Reading a Binder Interface, One Substitution at a Time

How does one small protein hold a surface that is greasy and positively charged at one end, and polar, aromatic and partly acidic at the other? That is the problem posed by our target, an SH3 domain-containing protein from Streptomyces. Its N-terminal helix offers nonpolar L2, V5, A8 and L9 beside basic K6, R11, R12 and R13. Its folded domain offers tyrosines Y101, Y119 and Y120, the amide of N99, and acidic D59 and D118. The binder is a 94-residue minibinder that touches both regions.

Every structure and every change in binding below is computed by a structure prediction model, not measured. Whether any of these designs binds in reality is unknown.

Target sequence: MLSSVKRALTRRRRAATVAVTALLVTGAGLTFAPSASADAFRCPSGFGSDSQSMCAYVDITSGTLTVRSGPGTNYGSVGSLSDGTLVEVDCWDYGTSVNGYNIWTNLYSAGGNRWVSDYYLTTGRVQNFIRQC

Starting binder sequence: QFFSELRSMSREDIEELVRYFEEQEVSATEMAGTLIDVALEQGETPEEVRAAFRETFPPLVIDDGGTLLERDFESGEPAPISAAHFARLLLRLV

Each variant is compared with the parent sequence, meaning the best design so far. Try to answer each question before reading on.

1. What happens if one positive side chain replaces another, R92→K? R92 sits in the binder's last helix. It packs against target Y101 and Y119, forms a salt bridge with D118, and hydrogen-bonds to the backbone of D118, Y119 and L121. Prediction: computed binding goes up, and K92 joins the parent sequence. The lysine keeps the D118 salt bridge and the contact with Y119, loses Y101, and adds hydrogen bonds to T123 and the backbone of G124. Keeping a positive charge beside D118 probably matters, though the contacts don't fully explain the gain.

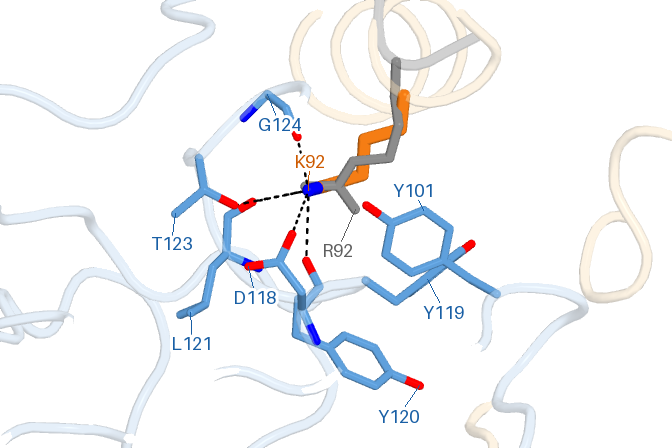
Close-up of R92→K, with the old side chain in gray, the new one in orange, and target residues including Y101, D118, Y119 and T123 in blue. Throughout, dashed lines are the polar contacts of just the one model drawn; the text goes by what most predictions agree on, which may be fewer bonds.

2. Can a polar side chain take the place of a nonpolar ring in P59→N? P59 lies in a binder loop and packs against target N99. Prediction: computed binding goes down sharply, so the parent sequence keeps its proline. N59 still packs against N99 and even gains a hydrogen bond to Y119. That extra bond evidently doesn't compensate; losing proline's rigid, nonpolar ring is a possible reason.

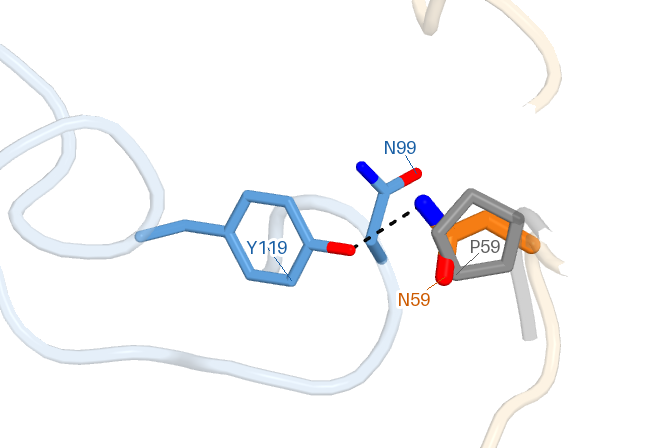
Close-up of P59→N beside target residues N99 and Y119.

3. Does the hydroxyl of T34 matter, or only its bulk? The substitution T34→V tests this in the third helix, where T34 packs against V5, A8 and L9 of the target helix. Prediction: computed binding hardly moves, and the parent sequence stands. V34 touches the same three residues. The two side chains are close in size, which likely explains the small effect.

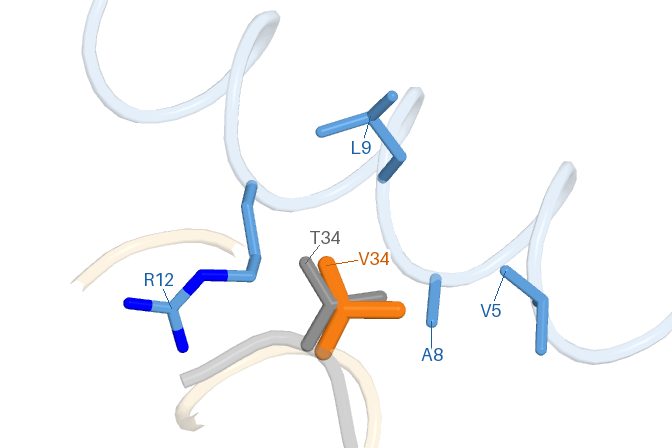
Close-up of T34→V facing target residues V5, A8, L9 and R12.

4. What if two contacts with the target helix change character at once, in Y20→R + E30→L? Y20, in the second helix, packs against L2, K6 and L9. E30, in the third, packs against L9 and forms a salt bridge with R13. Prediction: computed binding goes down, and neither substitution is kept. R20 now places a positive charge close to positive K6, while L30 has only marginal contact with R12 and no salt bridge. Both changes look unfavorable on charge grounds, but the pair can't tell us which costs more.

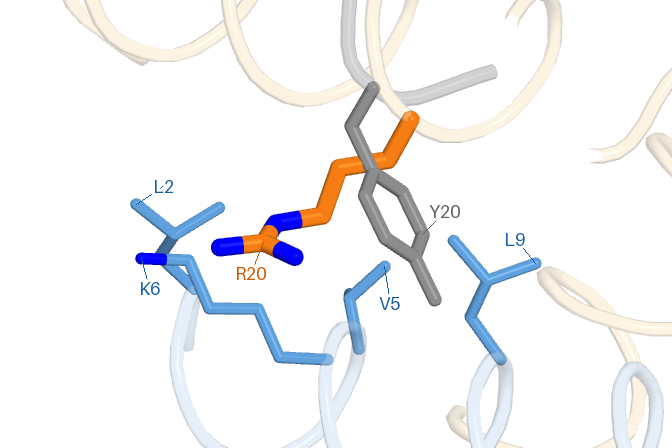
Close-up of Y20→R near target residues L2, V5, K6 and L9.

5. Does a new negative charge matter where nothing is touching? In S8→E, the serine sits in the first helix with no steady contact to the target. Prediction: there is next to no change in computed binding, and the parent sequence carries on. E8 finds no steady partner either, so the position is probably too far from the target to count.

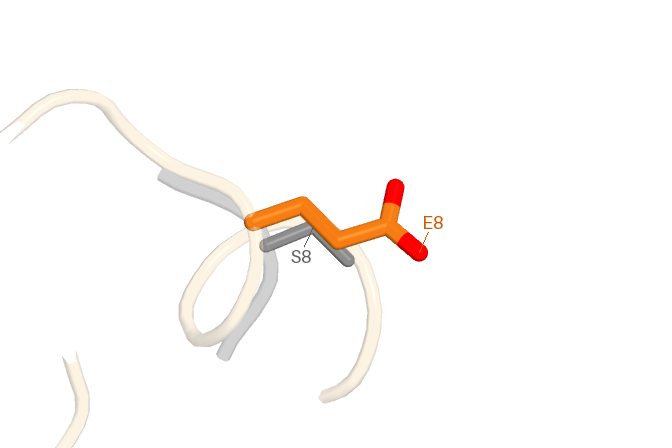
Close-up of S8→E, with no target residue near enough to be drawn.

6. How does the interface take a little extra polarity at two separate sites, V38→T + F73→Y? V38, in the third helix, packs against S4 and V5. F73, in a loop at the other end, packs against T73 and V98. Prediction: computed binding goes down, and both residues revert. Yet T38 and Y73 touch the same target residues as before, and nearby E74 even gains a hydrogen bond to T66. The contacts don't explain the drop, and the blame can't be divided.

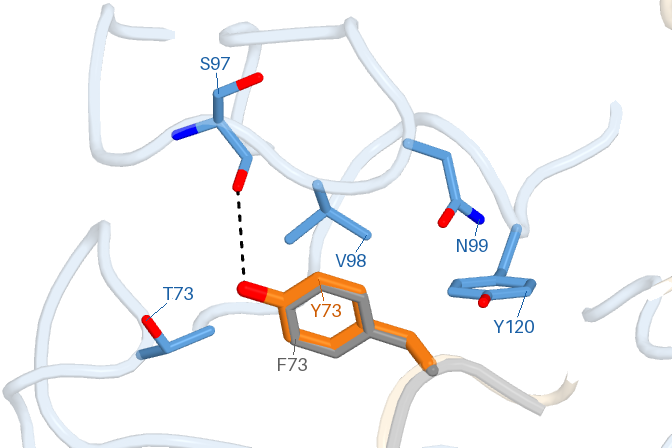
Close-up of F73→Y near target residues T73, V98, N99 and Y120.

7. What does reversing a charge do at the edge of the interface? E25→K changes a loop residue that makes only marginal contact with R13 and T31. Prediction: computed binding stays about level, and E25 remains. K25 is just as peripheral, grazing R13 and L30. With so little contact on either side of the change, the charge probably has little to act on.

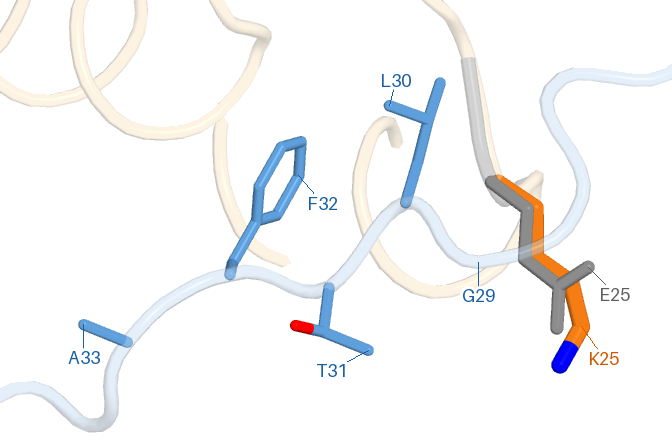
Close-up of E25→K near target residues L30, T31 and F32.

8. Could a nonpolar side chain do more than a charged one beside a methionine? In E5→V, the glutamate sits in the first helix and barely meets M1. Prediction: computed binding goes up, and V5 enters the parent sequence. V5 now packs against M1, a plausible match of two nonpolar side chains. The surroundings shift too: E16 gains a salt bridge with K6, while F2 loses M1 and Y20 loses L2. The gain may therefore not belong to one contact alone.

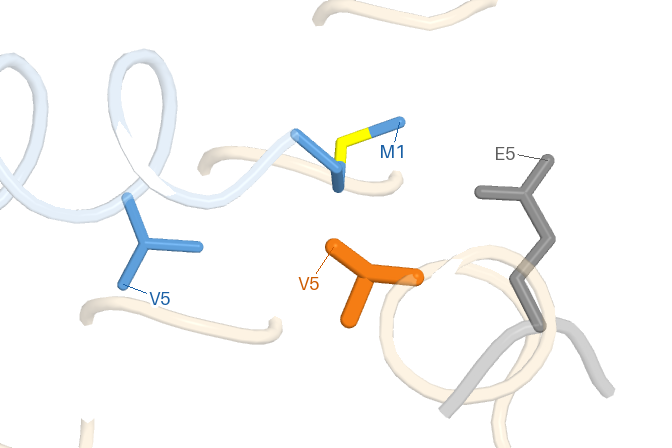
Close-up of E5→V near target residues M1 and V5, with the old binder laid onto the new pose.

9. Is there room for two large aromatic rings in D13→Y + T34→Y? D13, in the second helix, just grazes L2. T34 packs against V5, A8 and L9. Prediction: computed binding goes down, and the parent sequence is unchanged. Y13 has no steady contact, and Y34 is left with marginal ones to A8, L9 and R12. Nearby, E16 loses L2, E22 loses F32 and Q24 loses L9. Tyrosine's bulk at position 34 is a likely contributor, but the paired change leaves that unproven.

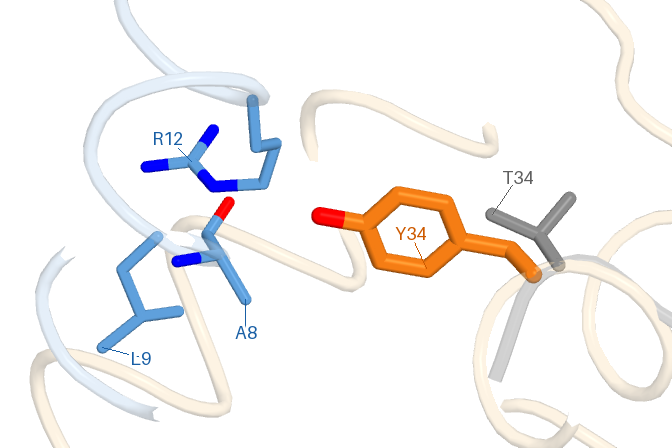
Close-up of T34→Y near target residues A8, L9 and R12, with the old binder laid onto the new pose.

10. What do a bigger ring at one end and a firmer positive charge at the other do together? The variant is V5→W + H85→R. V5 packs against M1; H85, in the last helix, packs against D59 and hydrogen-bonds to it. Prediction: computed binding goes up again, and both substitutions are carried forward. W5 still packs against M1. R85 forms a salt bridge with D59, hydrogen-bonds to its backbone, and also packs against I60 and Y120. Opposite charges at D59 offer a sensible reason, but the credit remains shared.

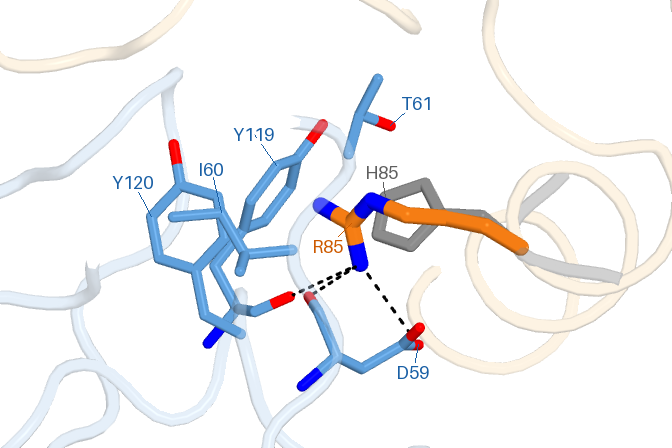
Close-up of H85→R near target residues D59, I60, Y119 and Y120.

11. Does trimming one methyl group matter in T29→S? T29 is in the third helix and has no steady target contact. Prediction: computed binding is essentially flat, and T29 stays. S29 comes only marginally near R12, while E22 picks up a hydrogen bond to the backbone of A36. The change is small and away from the main contacts, which fits the result.

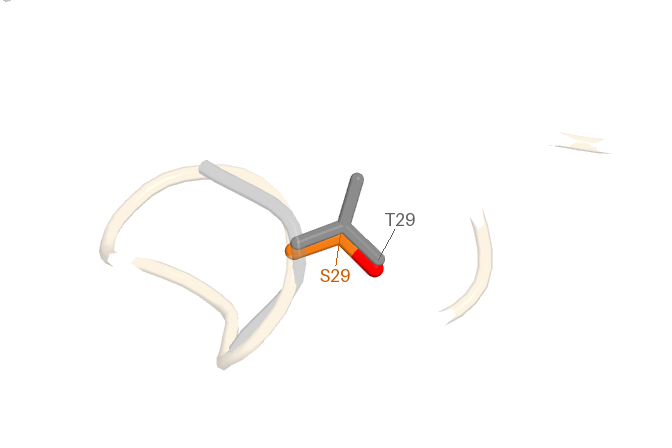
Close-up of T29→S, with no target residue near enough to be drawn.

12. Does more nonpolar surface at one site offset a lost charge at another? In L17→F + E70→Q, L17 packs against V5 from the second helix, while E70, in a strand, packs against T61 and hydrogen-bonds to it. Prediction: computed binding falls a long way, and the parent sequence holds. F17 reaches more of the target, touching M1, L2 and V5, but Q70 only grazes T61 and Y119. Losing the T61 hydrogen bond may hurt, and so may the larger ring; this pair can't separate them.

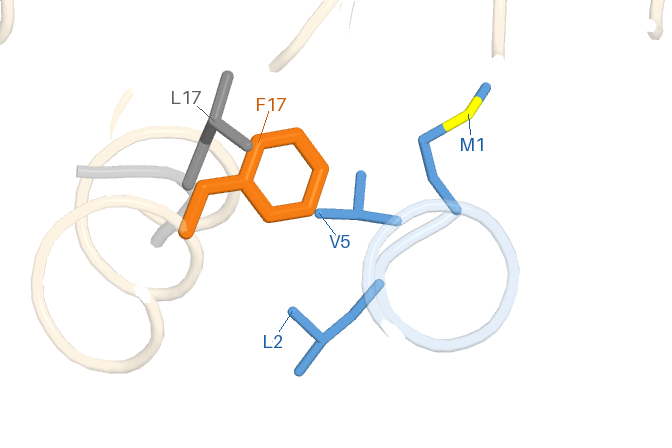
Close-up of L17→F near target residues M1, L2 and V5.

13. What if two side chains are exchanged for close relatives, Q24→E + L89→I? Q24, at the end of the second helix, packs against L9 and hydrogen-bonds to R13 through both backbone and side chain. L89, in the last helix, packs against Y119. Prediction: computed binding is nearly the same, so neither is adopted. E24 keeps L9 and the backbone hydrogen bond and now forms a salt bridge with R13; I89 still packs against Y119. The character of both contacts survives, which probably explains the result.

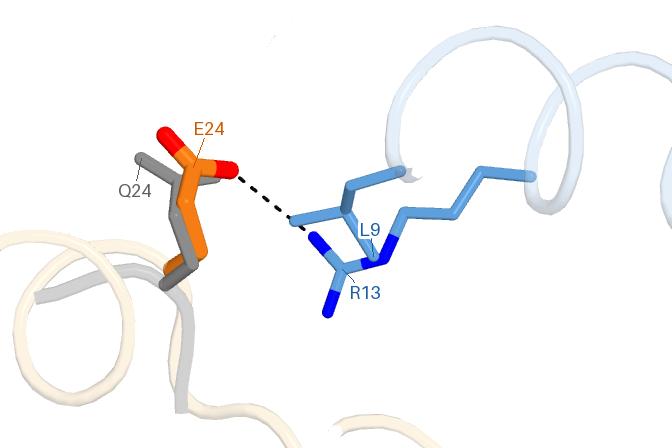
Close-up of Q24→E near target residues L9 and R13.

14. Does the loop need an aromatic ring at position 73? F73→M replaces a phenylalanine that packs against T73, V98 and Y120. Prediction: computed binding shows little change, and F73 remains. M73 keeps V98 and Y120 but gives up T73. A flexible nonpolar side chain seems able to fill much the same role here.

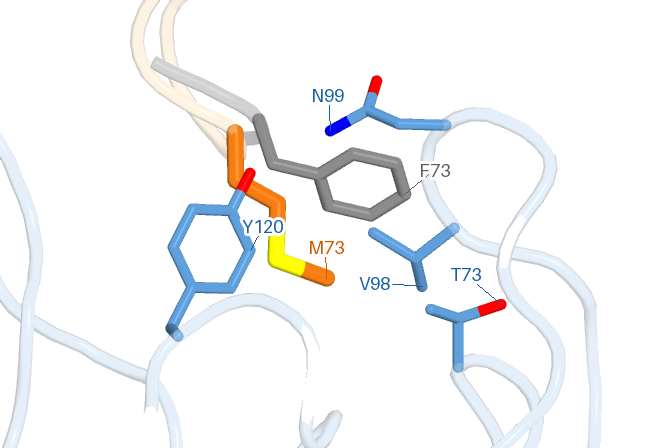
Close-up of F73→M near target residues T73, V98, N99 and Y120.

15. Is the charge on E16 doing any work? E16→Q removes it from a second-helix residue that packs against L2. Prediction: computed binding stays about where it was, and E16 is retained. Q16 makes only marginal contact with L2. Since L2 is nonpolar, it gives the charge no partner, so losing it plausibly costs little.

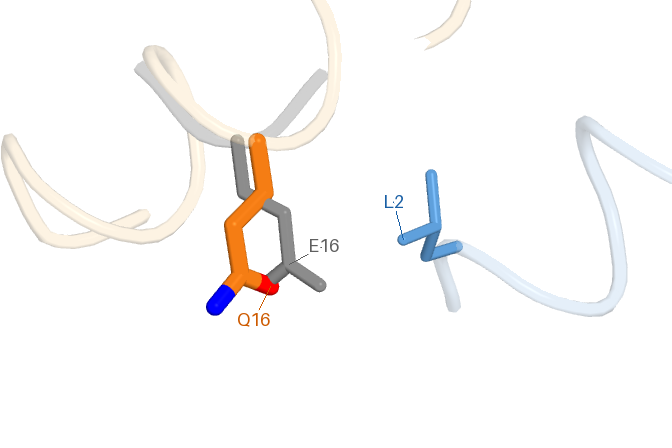
Close-up of E16→Q near target residue L2.

16. Can two neighboring loop residues both grow, as in P59→M + F73→W? P59 packs against N99 and Y119, and F73 against T73, V98 and Y120. Prediction: computed binding goes down, and the parent sequence keeps both originals. M59 retains its contacts, and W73 retains its own while adding W104. Elsewhere, K92 loses Y101. More contact doesn't help here; extra bulk may strain the fit, but the contacts alone don't settle it.

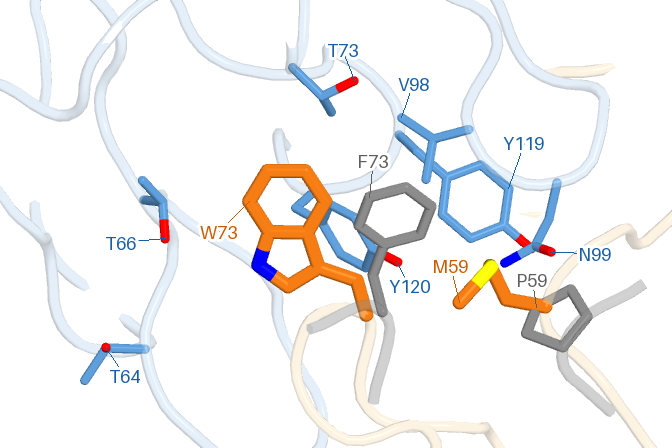
Close-up of F73→W + P59→M near target residues T73, V98, N99, Y119 and Y120.

17. What is a single leucine worth against a tyrosine? L89→S shortens the last-helix residue that packs against Y119 and makes it polar. Prediction: computed binding drops heavily, and L89 stays. S89 has no steady target contact. R85 gains a hydrogen bond to T61 and R88 packs against A36, but neither makes up the difference. The likely reason is the lost nonpolar contact with Y119.

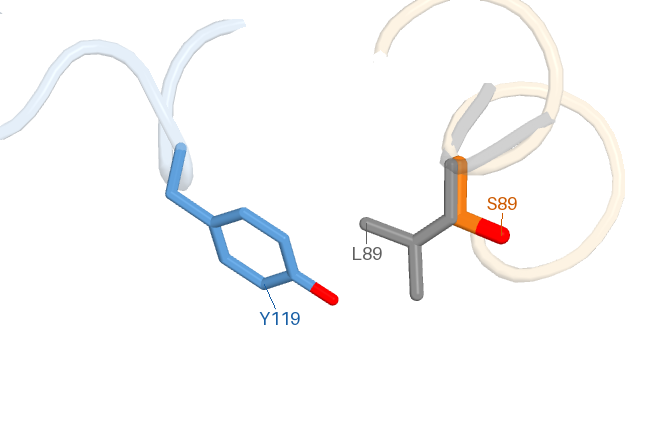
Close-up of L89→S near target residue Y119.

18. Will larger nonpolar side chains grip the target helix better in Y20→W + T34→I? Y20 packs against L2, K6 and L9, and T34 against V5, A8 and L9. Prediction: computed binding comes out about even, and the parent sequence is kept. W20 trades L2 for V5, and I34 lets go of A8. R11 swaps its salt bridge with D39 for a hydrogen bond to the backbone of A38. Contacts are exchanged rather than clearly added, which may be why little changes.

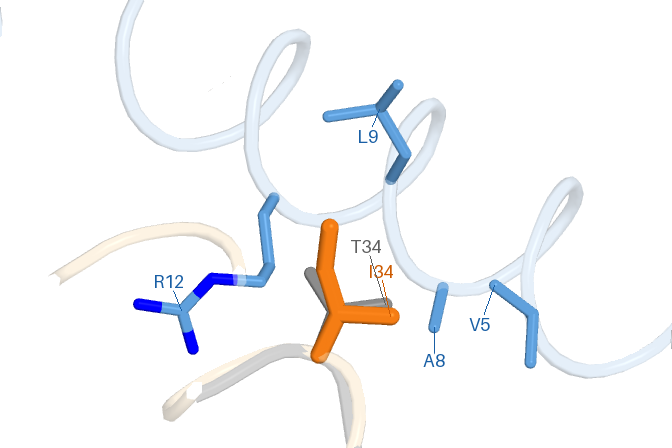
Close-up of T34→I near target residues V5, A8, L9 and R12.

The overall best is therefore the variant from question 10, which carries E5→W, H85→R and R92→K relative to the start. Its computed binding is far better than the starting design's.

Final binder sequence: QFFSWLRSMSREDIEELVRYFEEQEVSATEMAGTLIDVALEQGETPEEVRAAFRETFPPLVIDDGGTLLERDFESGEPAPISAARFARLLLKLV

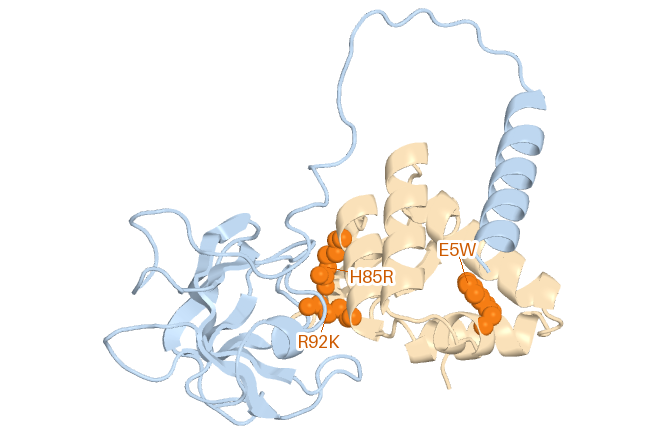
The whole final complex, with the target in pale blue, the binder in pale orange, and the side chains that differ from the start as orange spheres.

So what does this target want from a binder? The predictions favor nonpolar side chains against the greasy face of its N-terminal helix. Position 5 does well with valine or tryptophan beside M1, although tryptophan was tried only together with H85→R. Position 34 tolerates threonine or valine, and apparently isoleucine, while tyrosine there is suspect. At position 20 an aromatic ring appears safe; arginine, close to K6, came with a loss in a paired variant.

Against the folded domain, the predictions favor positive side chains near the acidic residues: lysine at 92 for D118, and probably arginine at 85 for D59. Position 89 needs a nonpolar side chain against Y119; leucine serves, isoleucine seems to, and serine fails badly. Proline is the best choice seen at 59. Position 73 accepts phenylalanine or methionine, while tyrosine and tryptophan appear only in pairs that lose.

Near the target's arginines, glutamate or glutamine at 24 looks acceptable, and E30 is worth keeping, though it was never tested alone. The same caution applies to V38, L17 and E70. Positions 8, 25 and 29 have little influence in the changes tried. Above all, avoid putting like charges together, stripping nonpolar contacts from Y119, or assuming that a new hydrogen bond or a larger side chain must help.